# Fitting an antibody to a YozE SAM-like domain

This site poses a mixed chemical problem: a binder must cover nonpolar patches on helices while accommodating acidic side chains and exposed backbone groups nearby. The target is a YozE SAM-like domain-containing protein from Sphingomonadaceae, possibly just one domain of it, and the binder is an antibody Fv.

Target sequence: MQPENDNGDSFGTWLLSQQDHEGWIGALAKAAKSDRRFPRAGDPDAVRKHLSEAQAEGDMFEAVDDAENLWINR

Starting antibody: VH: QVQLVESGGGVVQPGRSLRLSCAASGFKFSKSNMHWVRQAPGKGLEWVAVISHDGKEKYSVDSVKGRFTISRDNSKNTLFLQMNSLRAEDTAVYYCAKKLFNPELFSLRWVWGQGTTVTVSS VL: QSVLTQPPSVSAAPGQKVTISCSGSSSDLENGYWSWYQQLPGTAPKLLIYDGDKRPSGIPDRFSGSKSGTSTTLGITGLQTGDEADYYCGTSDIFSANLVFGGGTKLTVL

Predicted complex (target, then binder):
Amino acid sequence: MQPENDNGDSFGTWLLSQQDHEGWIGALAKAAKSDRRFPRAGDPDAVRKHLSEAQAEGDMFEAVDDAENLWINR
Amino acid sequence: QVQLVESGGGVVQPGRSLRLSCAASGFKFSKSNMHWVRQAPGKGLEWVAVISHDGKEKYSVDSVKGRFTISRDNSKNTLFLQMNSLRAEDTAVYYCAKKLFNPELFSLRWVWGQGTTVTVSS
Amino acid sequence: QSVLTQPPSVSAAPGQKVTISCSGSSSDLENGYWSWYQQLPGTAPKLLIYDGDKRPSGIPDRFSGSKSGTSTTLGITGLQTGDEADYYCGTSDIFSANLVFGGGTKLTVL
């Protein structure tokens, strides 16, 4: 498991750049931008841990799964 | 349309127990965190407890810790509040509540039902 | 419990305008999603304003909201006797289970 995608982006940093993405991925990115504690240098599991500690909705975890697939395949 | 219907309220003596239920419809219950909020007579709204969508994490306000237990049955779309060792100060209308987020509009609101009344008196 | 501060009461005559303020002191509230609720006597609270300034379907445009930093304001124009109620502000965010209420403001229509 690599801490970065093929373009050298950590997942957290890459996700923050997805604010214009439609649906839940864009919503997740916008929420993360506003969150001072968001793990900006984190891998997908660090983001999932952050969401779990914040008691995020189940739809947010599905959004992370979808975002991870985009991040890896870029 | 989201609907939340609370039931199980009543009049009980201090020290007794009561179990509240909330029947949920109009959304994916198993994907939603669920909350209890209460309002004592003549007082404001007070958050009481939350349970995560999968039921694995639960938190409550300190005044009810050890006495109230939040739980859920995702197969029946039902939220519960088990209230033990009831005190006069637990007298309130109890509301079942959830966040409603629309990712297309990037908008957030809260939804709750009509409430169920719990009265704890000697 | 965490504190959103509202005036305990406001009053105005029918046809007039009133504003109700709601403020918090924590910087964690700067990114919150602000809402206002109307509670008529004997009823559950009803959503008036969400996301700071948006109205649900069926809420007339004489109800308005605005936000600035860690505060929000509810405005009511063309005041009617049926607007006599308790008004609560609240805030939450998308990620967390946080839900914080103000203590409420009693509006009297004289």

All structures and binding outcomes here are computed predictions, not laboratory measurements. Numbering is sequential along each chain. Each candidate is built from and compared with the parent, the best design so far, and its edits carry forward only if it becomes the parent.

## Candidate 1

Would the antibody bind better or worse after heavy-chain p.Glu57Asn and p.Pro103Gln?

Result: Worse, by prediction. In the parent, heavy-chain Glu57 grazes target Ser52, and heavy-chain Pro103 in CDR-H3 rests against target Gly23 and Trp24. The candidate cannot be placed reliably on the target, so its contacts are unknown and neither edit can be singled out.

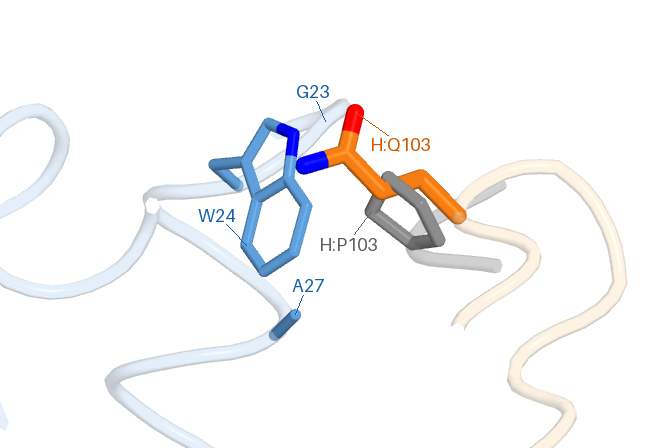
Heavy-chain p.Pro103Gln is overlaid on the parent's pose near target Gly23, Trp24 and Ala27, with the old side chain gray, the new one orange and target residues blue. In every panel, a dashed line is a polar contact in that particular model; the description keeps to bonds found in a majority of the models.

## Candidate 2

Could heavy-chain p.Tyr59Met boost affinity for the target?

Result: No, predicted binding stays about level. The CDR-H2 tyrosine lies against target Gln55, which methionine only brushes. Close packing here seems to contribute little.

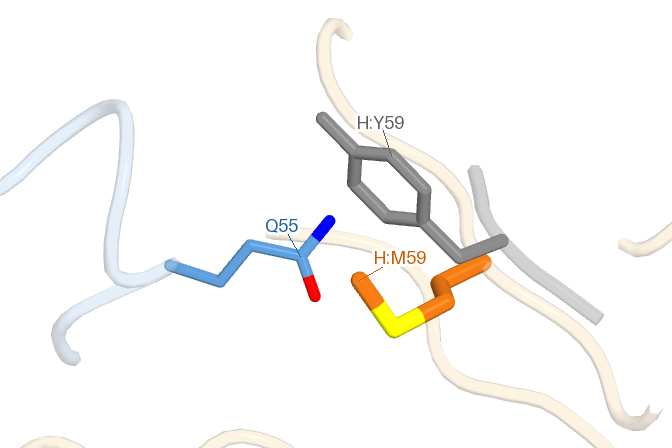
Heavy-chain p.Tyr59Met is shown beside target Gln55.

## Candidate 3

Where does the candidate with heavy-chain p.Lys28Arg and p.Glu57Gln stand relative to the parent?

Result: Ahead in predicted binding, so it becomes the parent. In CDR-H1, Lys28 has no lasting contact, whereas arginine forms salt bridges with target Asp59 and Glu62. In CDR-H2, glutamine turns a marginal contact with target Ser52 into hydrogen bonds to its side chain and backbone. Arginine's broad charged group and glutamine's donor amide plausibly both help, though their shares are unknown.

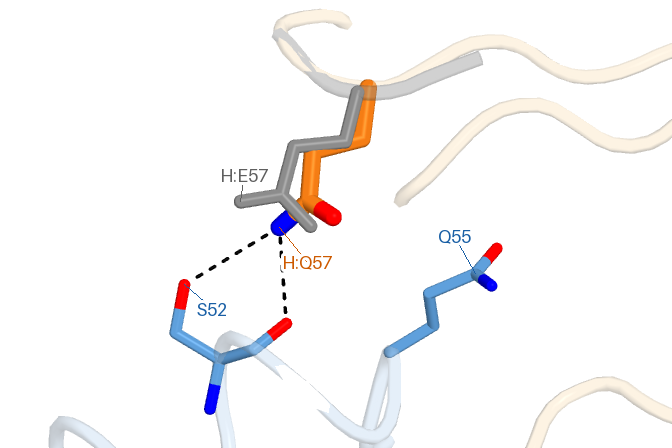
Heavy-chain p.Glu57Gln is shown with target Ser52 and Gln55.

## Candidate 4

Would binding be better or worse after light-chain p.Phe95Leu?

Result: Better, as modelled, and this becomes the parent. The CDR-L3 leucine keeps phenylalanine's contacts with target Ala31, Asp35, Leu51 and Met60 but gives up Leu28 and Ala32. Target Met60 trades light-chain Ile94 for heavy-chain Phe101, and heavy-chain Phe106 reaches target Ala31. The smaller side chain may let CDR-H3 settle closer.

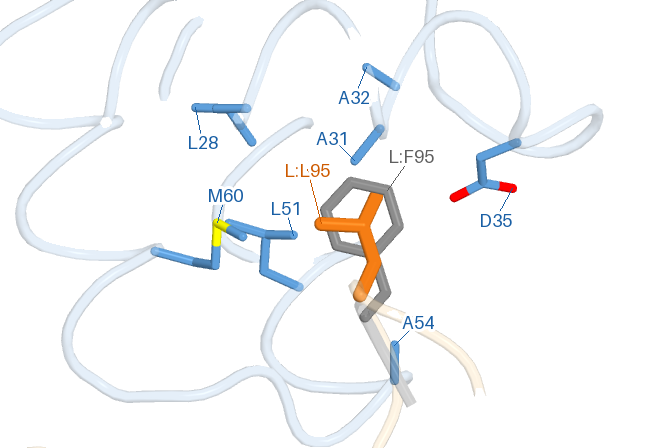
Light-chain p.Phe95Leu is shown among target Leu28, Ala31, Ala32, Asp35, Leu51 and Met60.

## Candidate 5

Could heavy-chain p.Pro103Met with light-chain p.Leu95Phe strengthen binding?

Result: No, predicted binding falls sharply. Methionine touches target Gly23 as well as proline's partner, Trp24. Phenylalanine regains target Leu28 and Ala32 and bonds to the Ala56 backbone, but leaves Met60. The heavy-chain contacts gained in candidate 4 disappear, suggesting that extra local packing comes at the expense of overall fit.

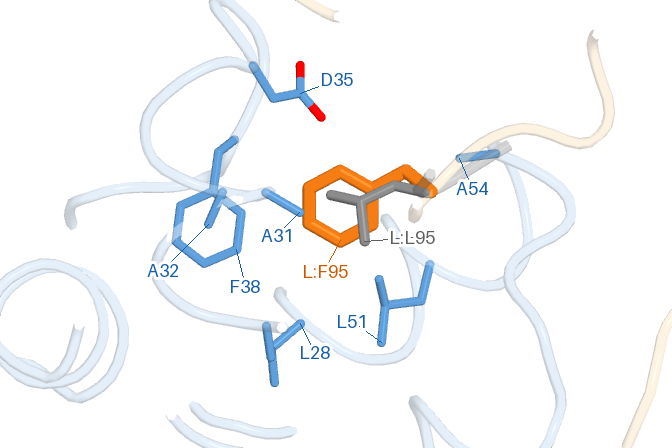
Light-chain p.Leu95Phe is shown among target Leu28, Ala31, Ala32, Asp35 and Leu51.

## Candidate 6

Where do heavy-chain p.Ser32Glu and p.Asn33Ser leave the antibody relative to the parent?

Result: Far behind in predicted binding. In CDR-H1, Ser32 skims target Glu57, and glutamate puts a like charge beside it, probably causing repulsion. Serine at heavy-chain 33 keeps asparagine's hydrogen bond to the target Gln55 backbone, but loses both the packing and the backbone hydrogen bond to target Glu57.

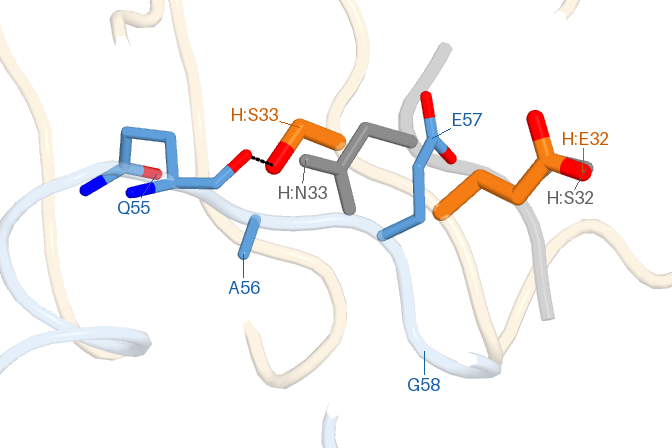
Heavy-chain p.Ser32Glu and p.Asn33Ser are shown with target Gln55, Ala56, Glu57 and Gly58.

## Candidate 7

Would the antibody bind better or worse after heavy-chain p.Gln57Ala and p.Phe101Ser?

Result: Far worse, by prediction. No dependable binding geometry emerges. Alanine cannot supply glutamine's hydrogen bond to target Ser52, and small, polar serine seems a poor substitute for a ring covering target Trp24, Ala27 and Met60. Either loss could matter.

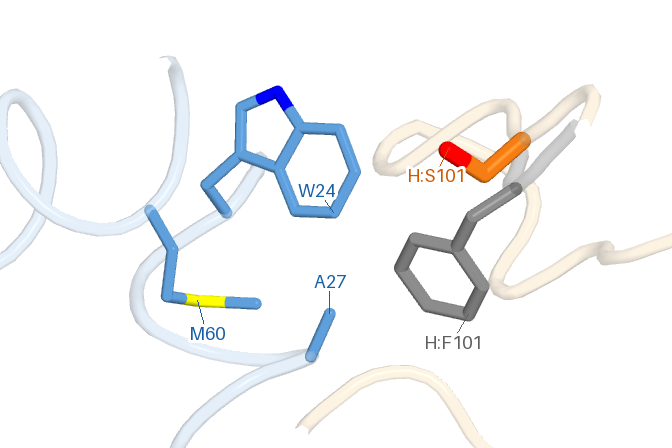
Heavy-chain p.Phe101Ser is shown with target Trp24, Ala27 and Met60.

## Candidate 8

Could heavy-chain p.Phe106Val with light-chain p.Ala97Leu raise affinity?

Result: No, computed binding is much weaker. The CDR-H3 phenylalanine spans target Ala27, Lys30 and Ala31, while the shorter valine hardly reaches Lys30. The CDR-L3 leucine still meets target Gln55 but lacks alanine's backbone hydrogen bond with target Ala54. Lost helix coverage and a displaced backbone are both plausible causes.

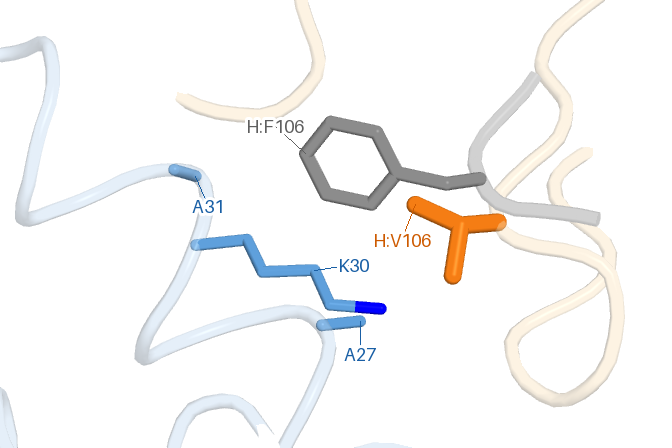
Heavy-chain p.Phe106Val is shown with target Ala27, Lys30 and Ala31.

## Candidate 9

How does the candidate with heavy-chain p.Asn33Ser and p.Phe101Leu compare with the parent?

Result: It trails in predicted binding. Serine preserves the hydrogen bonds to target Gln55 and Glu57 but not asparagine's packing against Glu57. Leucine holds target Trp24 while releasing Ala27 and Met60. Both smaller residues cover less of the target, but the cost cannot be assigned to either.

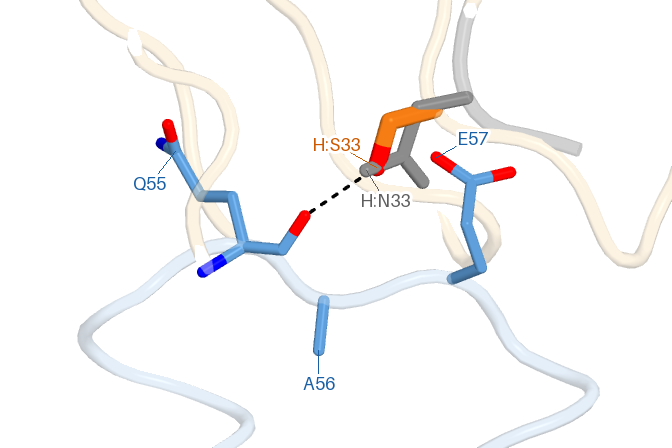
Heavy-chain p.Asn33Ser is shown with target Gln55, Ala56 and Glu57.

## Candidate 10

Would binding be better or worse after heavy-chain p.Tyr59Phe and light-chain p.Ala97Val?

Result: Much worse, as modelled. Both positions still contact target Gln55, but valine loses the backbone hydrogen bond with target Ala54, as leucine does in candidate 8. Since heavy-chain 59 tolerates methionine, extra bulk at light-chain 97 is the likelier cause.

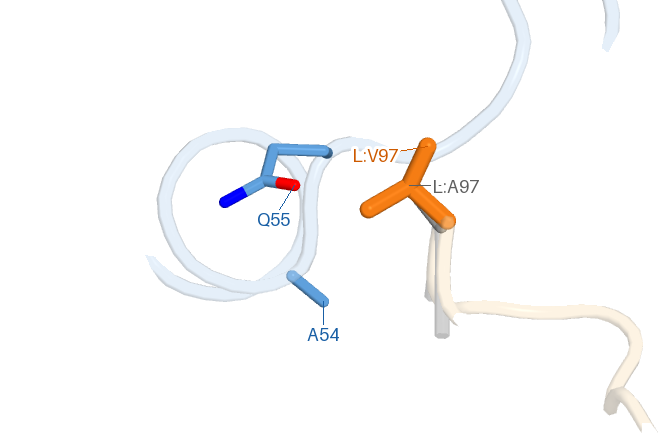
Light-chain p.Ala97Val is shown with target Ala54 and Gln55.

## Candidate 11

Could heavy-chain p.Asn33Lys with light-chain p.Leu95Phe boost binding?

Result: No, a large drop is predicted. Lysine retains asparagine's contacts with target Gln55 and Glu57. Phenylalanine loses target Met60, and CDR-H3 again lets go of target Met60 and Ala31. The echo of candidate 5 points toward the ring, although lysine may contribute.

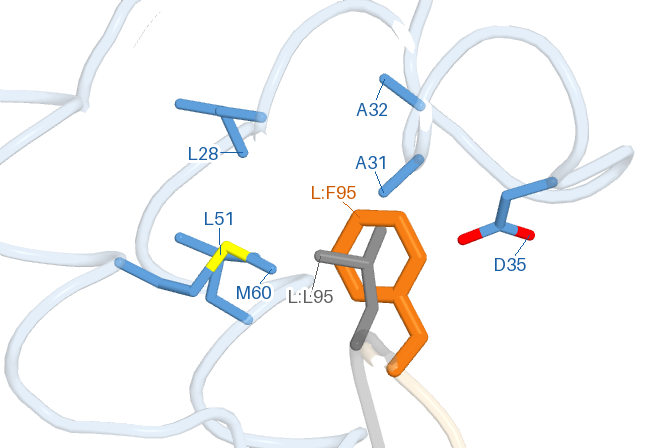
Light-chain p.Leu95Phe is shown among target Ala31, Asp35, Leu51 and Met60.

## Candidate 12

Where does the candidate with heavy-chain p.Asn33Ser and p.Lys99Tyr stand against the parent?

Result: Far behind, by prediction. Serine keeps its hydrogen bonds but stops packing against target Glu57. In CDR-H3, tyrosine leans on that glutamate, which lysine only grazes, and heavy-chain Arg28 loses its salt bridge to target Glu62. Removing a positive charge near this acidic stretch may outweigh the added packing.

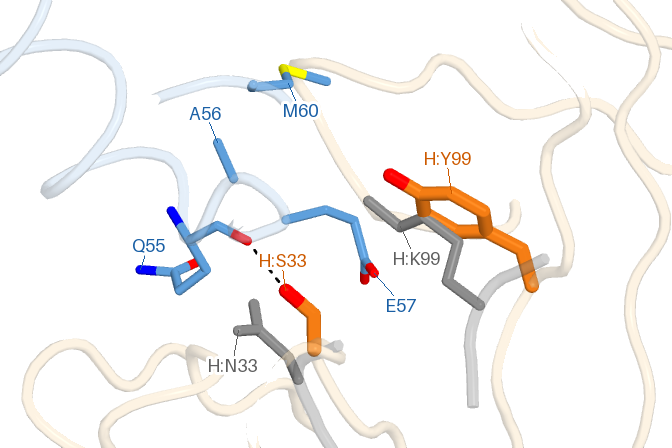
Heavy-chain p.Asn33Ser and p.Lys99Tyr are shown with target Gln55, Ala56, Glu57 and Met60.

## Candidate 13

Would the antibody bind better or worse after light-chain p.Asn31Ile and p.Ser96Thr?

Result: Neither, as binding is expected to be similar. In CDR-L1, isoleucine forfeits asparagine's hydrogen bond to the target Ser34 backbone. In CDR-L3, threonine sits against target Ala54 as serine does. The lost bond appears dispensable, unless threonine compensates.

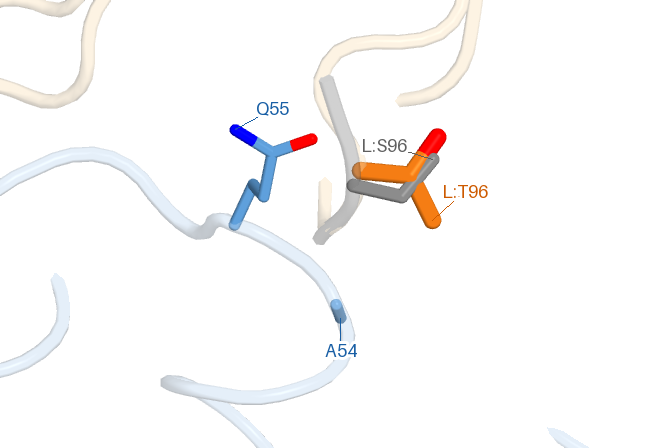
Light-chain p.Ser96Thr is shown with target Ala54 and Gln55.

## Candidate 14

Could heavy-chain p.Ser52Thr with p.Phe101Ile raise affinity?

Result: Yes, predicted binding improves, and this becomes the parent. The CDR-H2 threonine meets target Gln55, where serine has no stable contact, and heavy-chain Gln57 adds a hydrogen bond to Gln55. Isoleucine keeps target Trp24 but drops Ala27 and Met60, while heavy-chain Pro103 and Glu104 engage target Gly23. Threonine's extra methyl group, a resettled CDR-H3, or both may explain the gain.

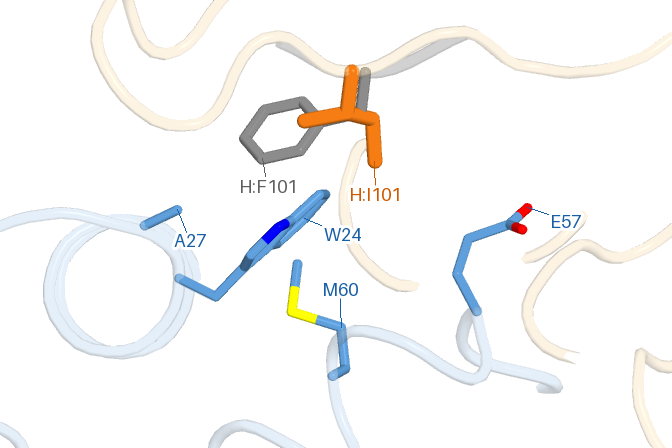
Heavy-chain p.Phe101Ile is shown with target Trp24, Ala27, Glu57 and Met60.

## Candidate 15

Where do heavy-chain p.Arg28Phe and light-chain p.Leu95Tyr place the antibody relative to the parent?

Result: Behind in modelled binding. Uncharged phenylalanine loses arginine's salt bridges to target Asp59 and Glu62. Tyrosine gives up target Ala31 but adds packing against Leu51 and Ala56, plus hydrogen bonds with Asp35 and the Ala56 backbone. These additions apparently cannot offset the lost charge pairing, the ring's bulk, or both.

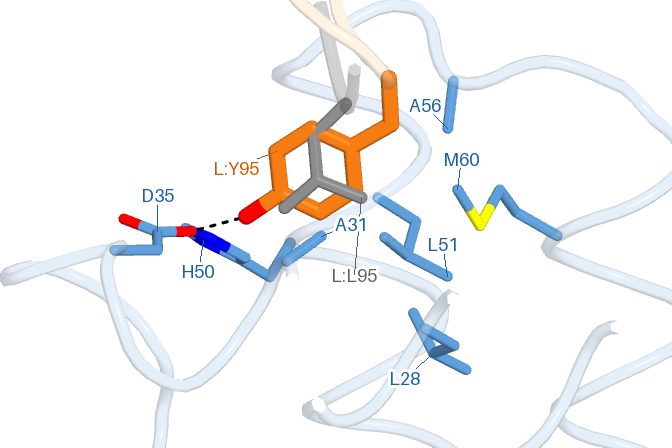
Light-chain p.Leu95Tyr is shown among target Ala31, Asp35, Leu51, Ala56 and Met60.

## Candidate 16

Would binding be better or worse after heavy-chain p.Tyr59Gln?

Result: Neither, with little change predicted. Tyrosine's packing against target Gln55 dwindles to a glancing contact, and heavy-chain Gln57 loses its hydrogen bond to that residue. As in candidate 2, the ring seems optional.

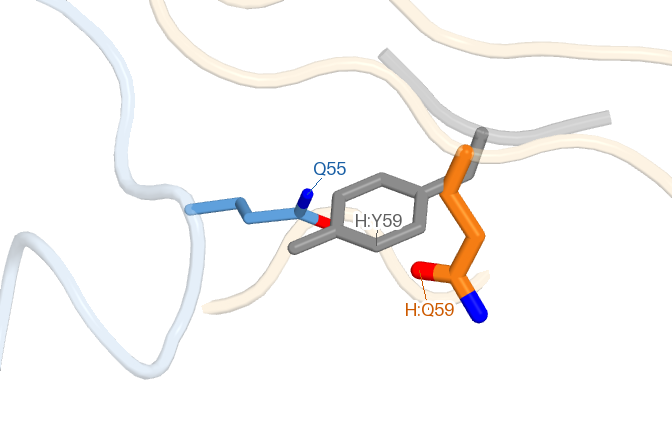
Heavy-chain p.Tyr59Gln is shown beside target Gln55.

## What this target wants from a binder

Candidate 14 is the best overall, with a confidently modelled interface and far better predicted binding than the start. It carries heavy-chain p.Lys28Arg, p.Ser52Thr, p.Glu57Gln and p.Phe101Ile, and light-chain p.Phe95Leu.

Final antibody: VH: QVQLVESGGGVVQPGRSLRLSCAASGFRFSKSNMHWVRQAPGKGLEWVAVITHDGKQKYSVDSVKGRFTISRDNSKNTLFLQMNSLRAEDTAVYYCAKKLINPELFSLRWVWGQGTTVTVSS VL: QSVLTQPPSVSAAPGQKVTISCSGSSSDLENGYWSWYQQLPGTAPKLLIYDGDKRPSGIPDRFSGSKSGTSTTLGITGLQTGDEADYYCGTSDILSANLVFGGGTKLTVL

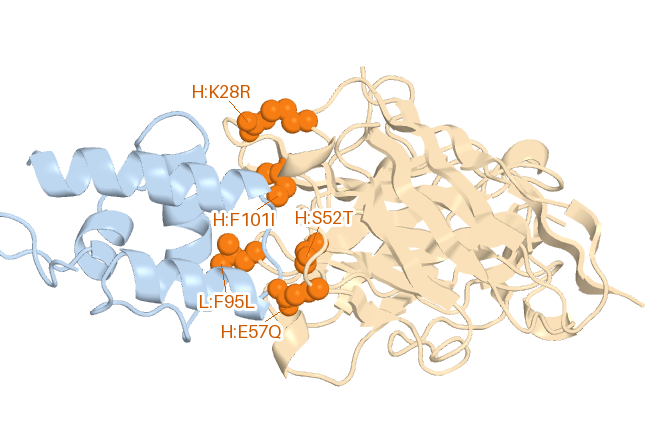
The final complex shows the target in pale blue and the antibody in pale orange, with side chains that differ from the start as orange spheres.

Along the target's acidic stretch, the predictions favor positive and polar heavy-chain residues: Arg28 facing Asp59 and Glu62, Lys31 facing Glu62, and Asn33 and Lys99 beside Glu57. Nearby, they favor heavy-chain Thr52 against target Gln55, and the amide of heavy-chain Gln57 bonding to target Ser52.

On the helices, they favor nonpolar side chains of suitable size. Heavy-chain Ile101 and Pro103 cover target Trp24, and heavy-chain Phe106 spans target Ala27, Lys30 and Ala31. Light-chain Leu95 fits against target Ala31 and Met60, while the small light-chain Ala97 pairs its backbone with target Ala54. Heavy-chain 59 and light-chain 31 and 96 appear more forgiving.

The predictions disfavor rings at light-chain 95, added bulk at light-chain 97, negative charge at heavy-chain 32, replacement of heavy-chain Asn33 or Pro103, serine at heavy-chain 101 and valine at heavy-chain 106. Only the preference for leucine over phenylalanine at light-chain 95 and the tolerance at heavy-chain 59 rest on single edits; the rest is inferred from paired edits and modelled contacts.